Fitting a nanobody to an acidic surface of a DUF3846 protein

The site on this DUF3846 domain-containing protein from Bacillota mixes acidic side chains with hydrophobic ones across neighbouring strands and loops. A binder has to cover the greasy parts without stripping water from charges it cannot pair.

The target sequence is: MNVNEIREMYPEGTQIVLTEMRGENQMPYGLKGTVKFVDDAGQIHMKWENGSSLALNINEDTFEKVEAPQKISVILVEPGRYPKLIEIEDTLEAMQSLVEGDIEEYMPFDDEVAIICNEEGKMRGLPLNRAVYVDNKEMVDIIAGKFFICYAPIESEKFLSIPKELARKYEEKFKYPERFSQTIDGIEAKPYKPVSKDMER

The starting nanobody, our first baseline, is: QVKLEESGGGLVQAGGSLRLSCAASGRTLGLSIMGWFRQTPGKERELVAAIILQVGRPHYADSVKGRFTISRDNAKSTVYLQMNSLKPEDTAVYYCAAKSRITREWYWGPGTQVTVSS

Modelled complex:
């Protein structure tokens, strides 16, 4: 592998996990570092988390790239608040943290979007958040607790960033928080404008 | 952790019908989509039909629209594919599939042969 190929594979900022650097007791298995540059001899200059500046040699040392976590754009909808477009890490842990529990995928709409909500939200007594309407008329569900909306094409293994056009549509659909009350005909949802600090997205 | 069991394949004359069944067992609560793929030798599996389990909304490949109908019975954790007006081009191994975007995995059945003779 020539120097240009090494530079292409290991650009500045590449995250590295060390497996082995023989004869270097200060360079343990699993040590993390960031690529600074590749010199004309093909040495990979590093900033290691232990403060070392020892360079990697692709022919002598064993190491692996660490891919940075991908982020996706989703619409966060919280009880009592306007929706907002946010970025989250594309990890189960980030999604669970956002809804405060195990997640459930719900796809009531004709668009390929999913509501990601707390699997046990109603059972745990989380505050009622938004009613879900199809065809702008029929209430088909009420979501408890925080949820978010993402793009979920049927052939994708992953939840994806919501496209801008769909984001505008669903931000408008869920714009106003709702109050829920029991009536003789069932639960009624009434939109309201919150008086809190949530005046902007 | 999810097991899929298919039934209903076989040999049928062109213009005929078959009904495939797929029963899911194990930890099925995280599944969002179940459906059917098919594969002929030397080609990649292709989606035939899928159903969004919570709402029962179907999705079909263009090549089967109007001829195939997917349905569900959530009480039995079972999905059905009614295949009508079968053509020789429909000959393939049909695989039941289930997807959880939460685990980012497809689960697959062992496959059932469908053969459409002229």

Residues are numbered sequentially along each chain, without an antibody numbering scheme, and every swap is in the binder. All structures and binding effects here are computed estimates that experiments would have to confirm.

In comparison to the baseline, the mutant carrying serine 32 to glycine shows a predicted loss of affinity. Ser32, in CDR1, touches and hydrogen bonds to the target's Glu105. Glycine has no side chain for either job and may loosen the loop, though this mutant has no reliable pose to check that against.

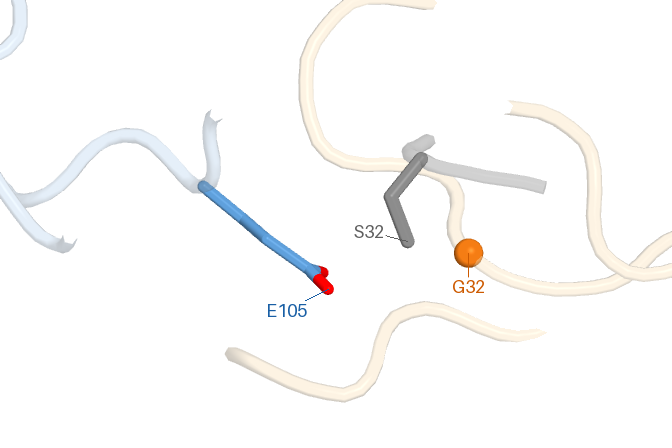
Serine 32 to glycine beside the target's Glu105, with the old side chain gray, the new one orange and target residues blue. In every panel, a dashed line is a polar contact in that particular model; the discussion ignores those that don't recur across predictions.

With serine 32 to leucine and arginine 104 to tyrosine, the binder is expected to bind more tightly. Leu32 gives up the hydrogen bond but lies against the target's Glu105 and Met107. In CDR3, Arg104 pairs with the target's Asp90 but sits near its like-charged Lys158, whereas Tyr104 rests on the target's hydrophobic Leu92, Ile103 and Phe159. The pose shifts, and the binder's Arg101 changes salt-bridge partner from target Glu105 to Glu104. Added nonpolar contact may explain the gain, but neither swap can claim it alone. Both enter the baseline.

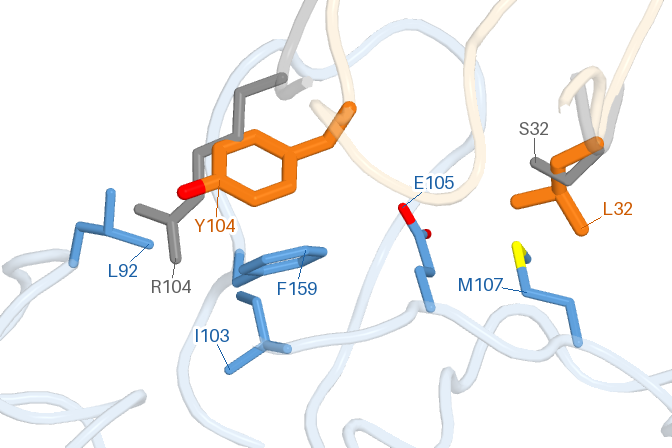
Arginine 104 to tyrosine and serine 32 to leucine near target Leu92, Ile103, Glu105, Met107 and Phe159, with the old binder laid onto the new pose.

For the isoleucine 33 to leucine mutant, the predicted strength of binding grows. Ile33 in CDR1 only grazes the target's Met107 and Ile154, while leucine settles against Ile154. Moving the branch one carbon outward seems to improve the fit, and the binder's Arg57 also gains a salt bridge to target Asp135. Leu33 is kept.

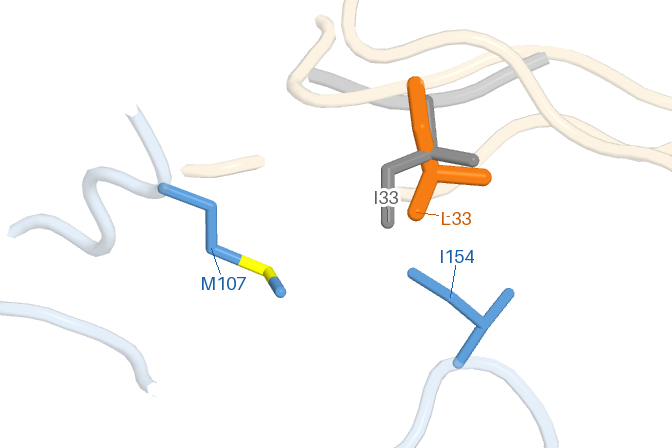
Isoleucine 33 to leucine beside target Met107 and Ile154.

On swapping arginine 57 to valine, computed binding goes down sharply. Arg57 in CDR2 bridges to the target's Asp110 and Asp135, hydrogen bonds to its Pro108 backbone and lies along Phe109. Valine can supply neither the charge nor the hydrogen bond, which this baseline appears to need, and the mutant finds no convincing placement. The swap is dropped.

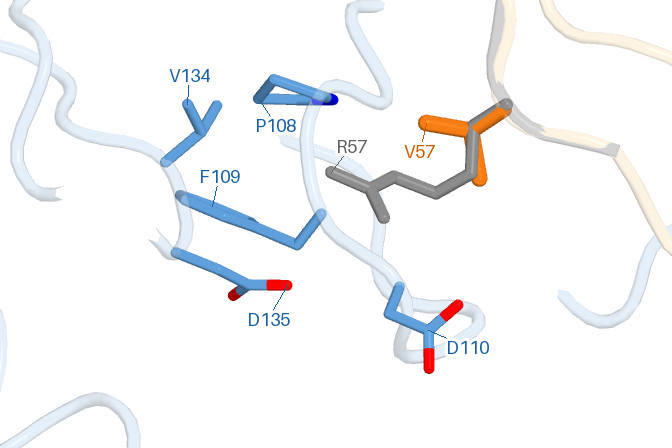
Arginine 57 to valine, laid onto the earlier pose, near target Pro108, Phe109, Asp110 and Asp135.

The mutant with leucine 33 to glycine, isoleucine 52 to glutamate, arginine 101 to lysine and isoleucine 102 to leucine shows greatly reduced binding in the prediction. Its pose is too uncertain to read. The swaps remove the side chain on target Ile154, put an acid where Ile52 meets target Met107, and alter the CDR3 residues facing target Glu104 and Glu119. Any of these could be responsible, and none is kept.

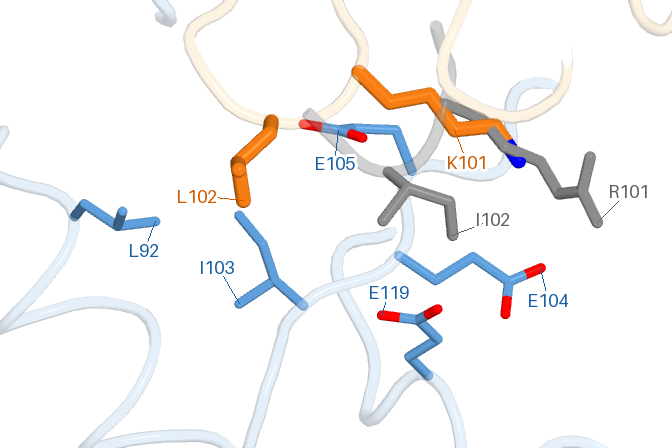
Arginine 101 to lysine and isoleucine 102 to leucine near target Glu104, Glu105 and Glu119.

Against the baseline, the binder carrying isoleucine 52 to proline, arginine 57 to valine, isoleucine 102 to lysine and tyrosine 104 to arginine shows a predicted gain in affinity. Lys102 turns simple contact with the target's Glu119 into a salt bridge. Arg104 takes a different position from its original one, pairing with target Glu105, lying against Glu157 and Phe159, and donating hydrogen bonds to the backbone of Ala152, Pro153 and Ser156. Pro52 only brushes target Met107, and Val57 just rests on target Asp110. The new CDR3 contacts plausibly offset the loss of Arg57, so costly on its own. All four swaps carry forward.

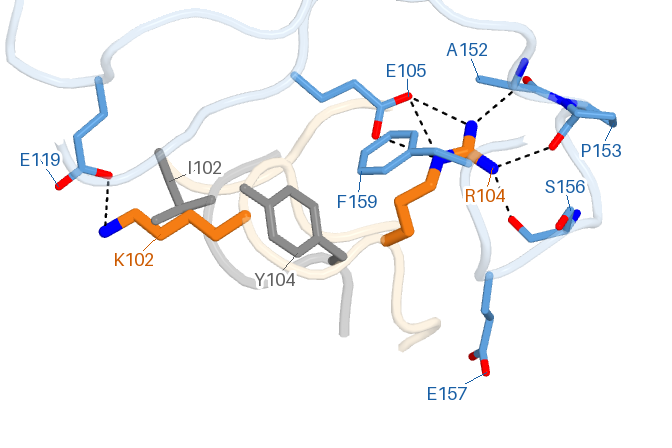
Tyrosine 104 to arginine and isoleucine 102 to lysine among target Glu105, Glu119, Ala152, Pro153, Ser156, Glu157 and Phe159.

With glycine 56 to threonine and arginine 104 to glycine, the binder is expected to bind far less tightly. No dependable complex emerges. Glycine at 104 erases the side chain holding the target's Glu105 and the loop around Ser156, a likely cost. Threonine could also strain CDR2, where Gly56 skims target Met107 and Pro108. The baseline stands.

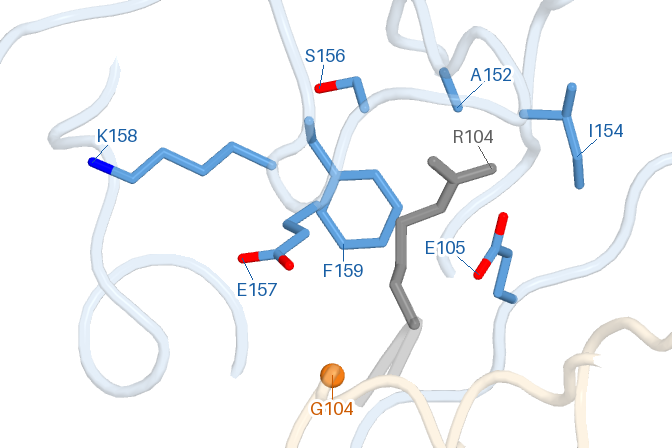
Arginine 104 to glycine near target Glu105, Ala152, Ser156, Glu157 and Phe159.

For the mutant with leucine 32 to asparagine and glutamate 105 to glutamine, modelled binding strength shrinks markedly. Asn32 hydrogen bonds to the backbone of target Glu105 but forfeits leucine's packing on that residue, Tyr106 and Met107. The binder's own Glu105 hardly reaches target Glu157, and glutamine makes no lasting contact. Lost packing is the likelier cause, though the swaps are not separated. Both are discarded.

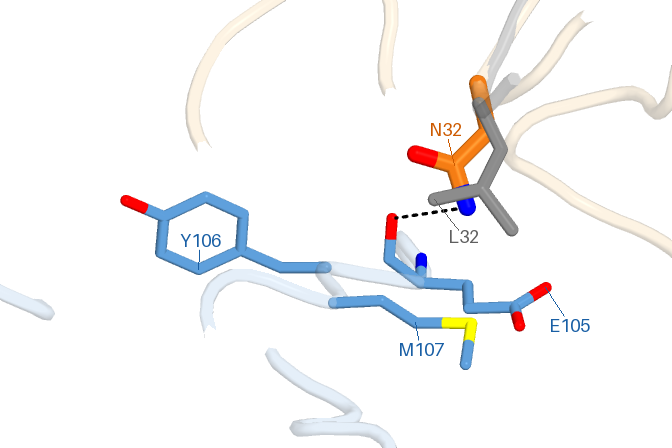
Leucine 32 to asparagine beside target Glu105, Tyr106 and Met107.

With leucine 33 to tyrosine, proline 52 to glutamate, valine 57 to tryptophan and arginine 101 to leucine, predicted binding goes down steeply. Tyr33 and Glu52 both contact target Met107, and Trp57 covers target Phe109 and Asp110 while hydrogen bonding to the Pro108 backbone. Leu101, however, loses arginine's salt bridge to target Glu104 and its main-chain hydrogen bond with target Glu105. The extra contact apparently cannot repay those losses and an added acid near an acidic surface. The baseline is unchanged.

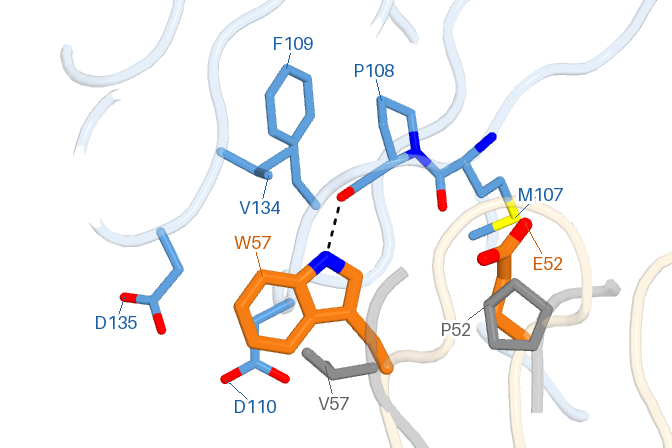
Valine 57 to tryptophan and proline 52 to glutamate near target Met107, Pro108, Phe109 and Asp110.

The mutant combining leucine 33 to isoleucine, glycine 56 to leucine, arginine 101 to glycine and arginine 104 to aspartate shows much weaker computed binding. It has no trustworthy pose. The arginines paired with target Glu104 and Glu105 are gone, and aspartate would probably repel those glutamates, although the CDR1 and CDR2 swaps may contribute. Nothing is retained.

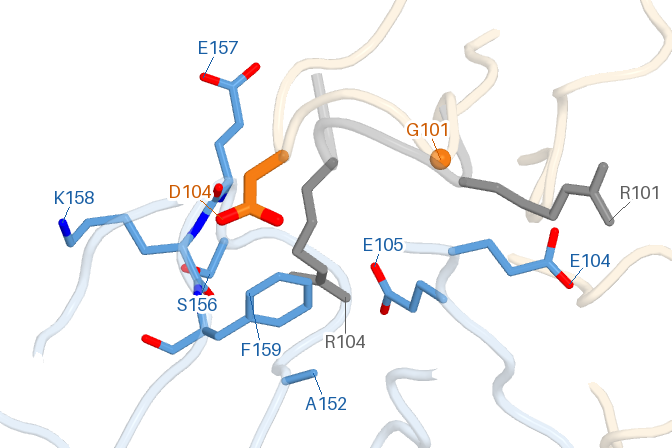
Arginine 104 to aspartate and arginine 101 to glycine, laid onto the earlier pose, near target Glu104, Glu105, Glu157 and Phe159.

Relative to the baseline, the binder carrying valine 55 to threonine shows a predicted loss of affinity. Val55 in CDR2 nestles against the target's Pro108, Val134 and Val140, while threonine keeps only Pro108. The two are similar in shape, so the hydroxyl is probably a poor match for this nonpolar patch. Valine stays.

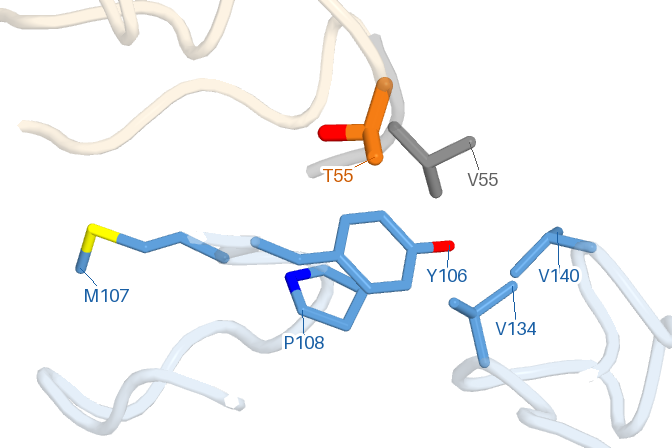
Valine 55 to threonine beside target Pro108, Val134 and Val140.

With arginine 101 to methionine and arginine 104 to isoleucine, the binder is expected to bind much less tightly. The model cannot place it with any certainty. Both replacements offer hydrophobic bulk, but neither can pair with target Glu104 or Glu105 or donate side-chain hydrogen bonds to the target's loop. Bulk alone seems insufficient for this pair, and the arginines remain.

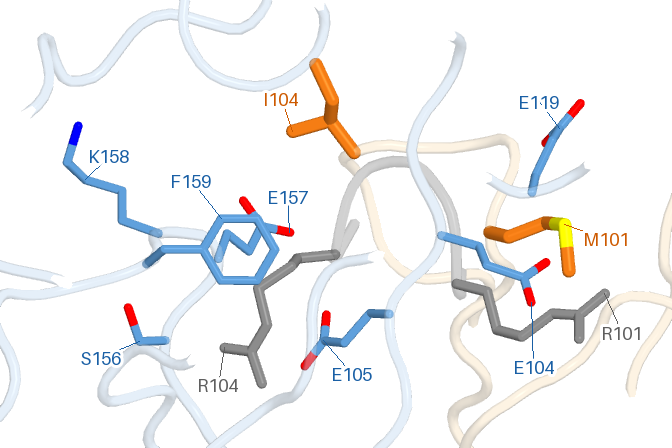
Arginine 104 to isoleucine and arginine 101 to methionine, laid onto the earlier pose, near target Glu104, Glu105, Ser156 and Phe159.

For the glutamate 105 to lysine mutant, the computed strength of binding grows. This CDR3 position goes from a glancing touch on the target's Glu157 to lying against it. No salt bridge appears, so the benefit may come from closer packing and a better charge match. The binder's Val55 slips off target Pro108, but Lys105 joins the baseline.

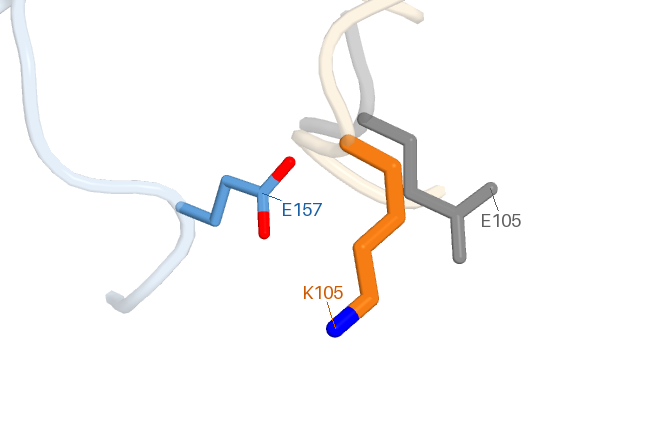
Glutamate 105 to lysine beside target Glu157.

On swapping valine 55 to threonine, glycine 56 to alanine, arginine 104 to threonine and tryptophan 106 to leucine, predicted binding drops a long way. No credible binding mode is found. Thr55 is already unfavorable alone, Thr104 lacks arginine's reach and charge, and Leu106 lacks the ring that Trp106 lays on target Ile154 and Glu157. The blame cannot be divided, and all four are set aside.

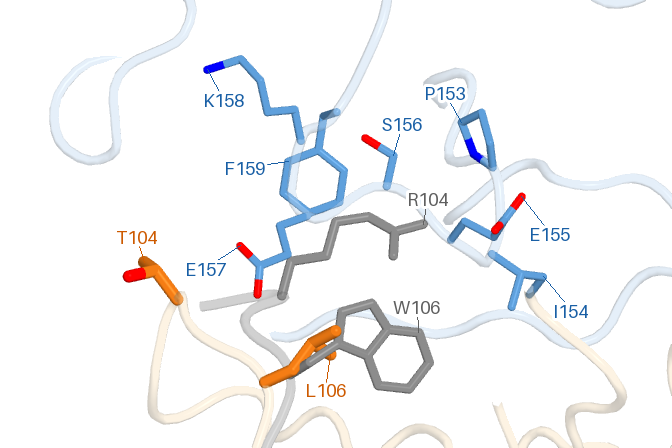
Arginine 104 to threonine and tryptophan 106 to leucine, laid onto the earlier pose, along the target loop from Pro153 to Phe159.

The tryptophan 106 to isoleucine mutant shows greatly reduced binding in the model. Isoleucine keeps the main-chain hydrogen bond to target Glu157 and touches Glu155, but loses the packing on Ile154 and the indole's hydrogen bond to the Glu155 backbone. The binder's Arg101 also lets go of target Glu104 and Glu105, suggesting that tryptophan helps seat the whole of CDR3. Trp106 stays.

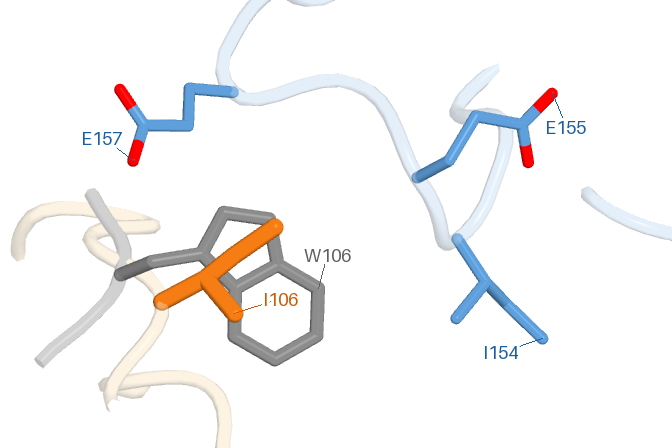
Tryptophan 106 to isoleucine beside target Ile154, Glu155 and Glu157.

The best design overall is the baseline that gained Lys105, predicted to bind far better than the start and with a confidently modelled interface. It carries Leu32, Leu33, Pro52, Val57, Lys102 and Lys105, with position 104 back at arginine.

Its sequence is: QVKLEESGGGLVQAGGSLRLSCAASGRTLGLLLMGWFRQTPGKERELVAAIPLQVGVPHYADSVKGRFTISRDNAKSTVYLQMNSLKPEDTAVYYCAAKSRKTRKWYWGPGTQVTVSS

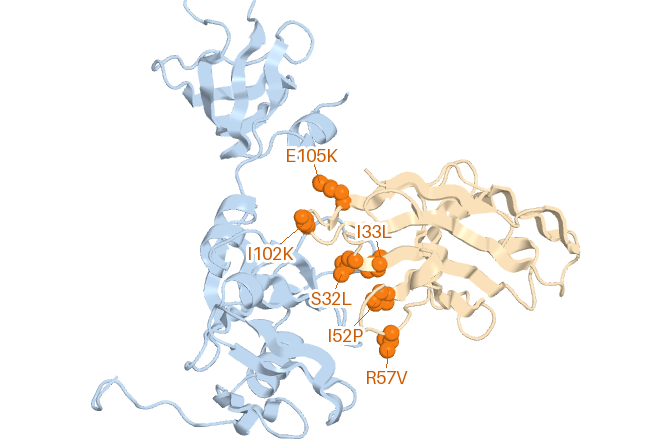
The whole final complex, with the target pale blue, the binder pale orange and side chains that differ from the start as orange spheres.

The predictions favor a positively charged CDR3 on this target: Arg101 facing the target's Glu104, Lys102 its Glu119, Arg104 its Glu105 and Lys105 its Glu157. The backbone of the target loop from Ala152 to Glu157 takes hydrogen bonds from the binder's Lys99, Arg104 and Trp106. Swaps isolated in single mutants support Lys105 and Trp106, while the case for positions 101, 102 and 104 rests on combined swaps and contacts.

Around that polar core, the predictions favor aliphatic side chains: Leu32 on the target's Met107, Leu33 on its Ile154 and Val55 on its Val140. They argue against glycine at 32, a hydroxyl at 55, a small aliphatic residue at 106, and neutral or acidic replacements for the CDR3 arginines in the final pose. Position 57 depends on context, and is best stripped of its arginine only when other contacts can make up the loss.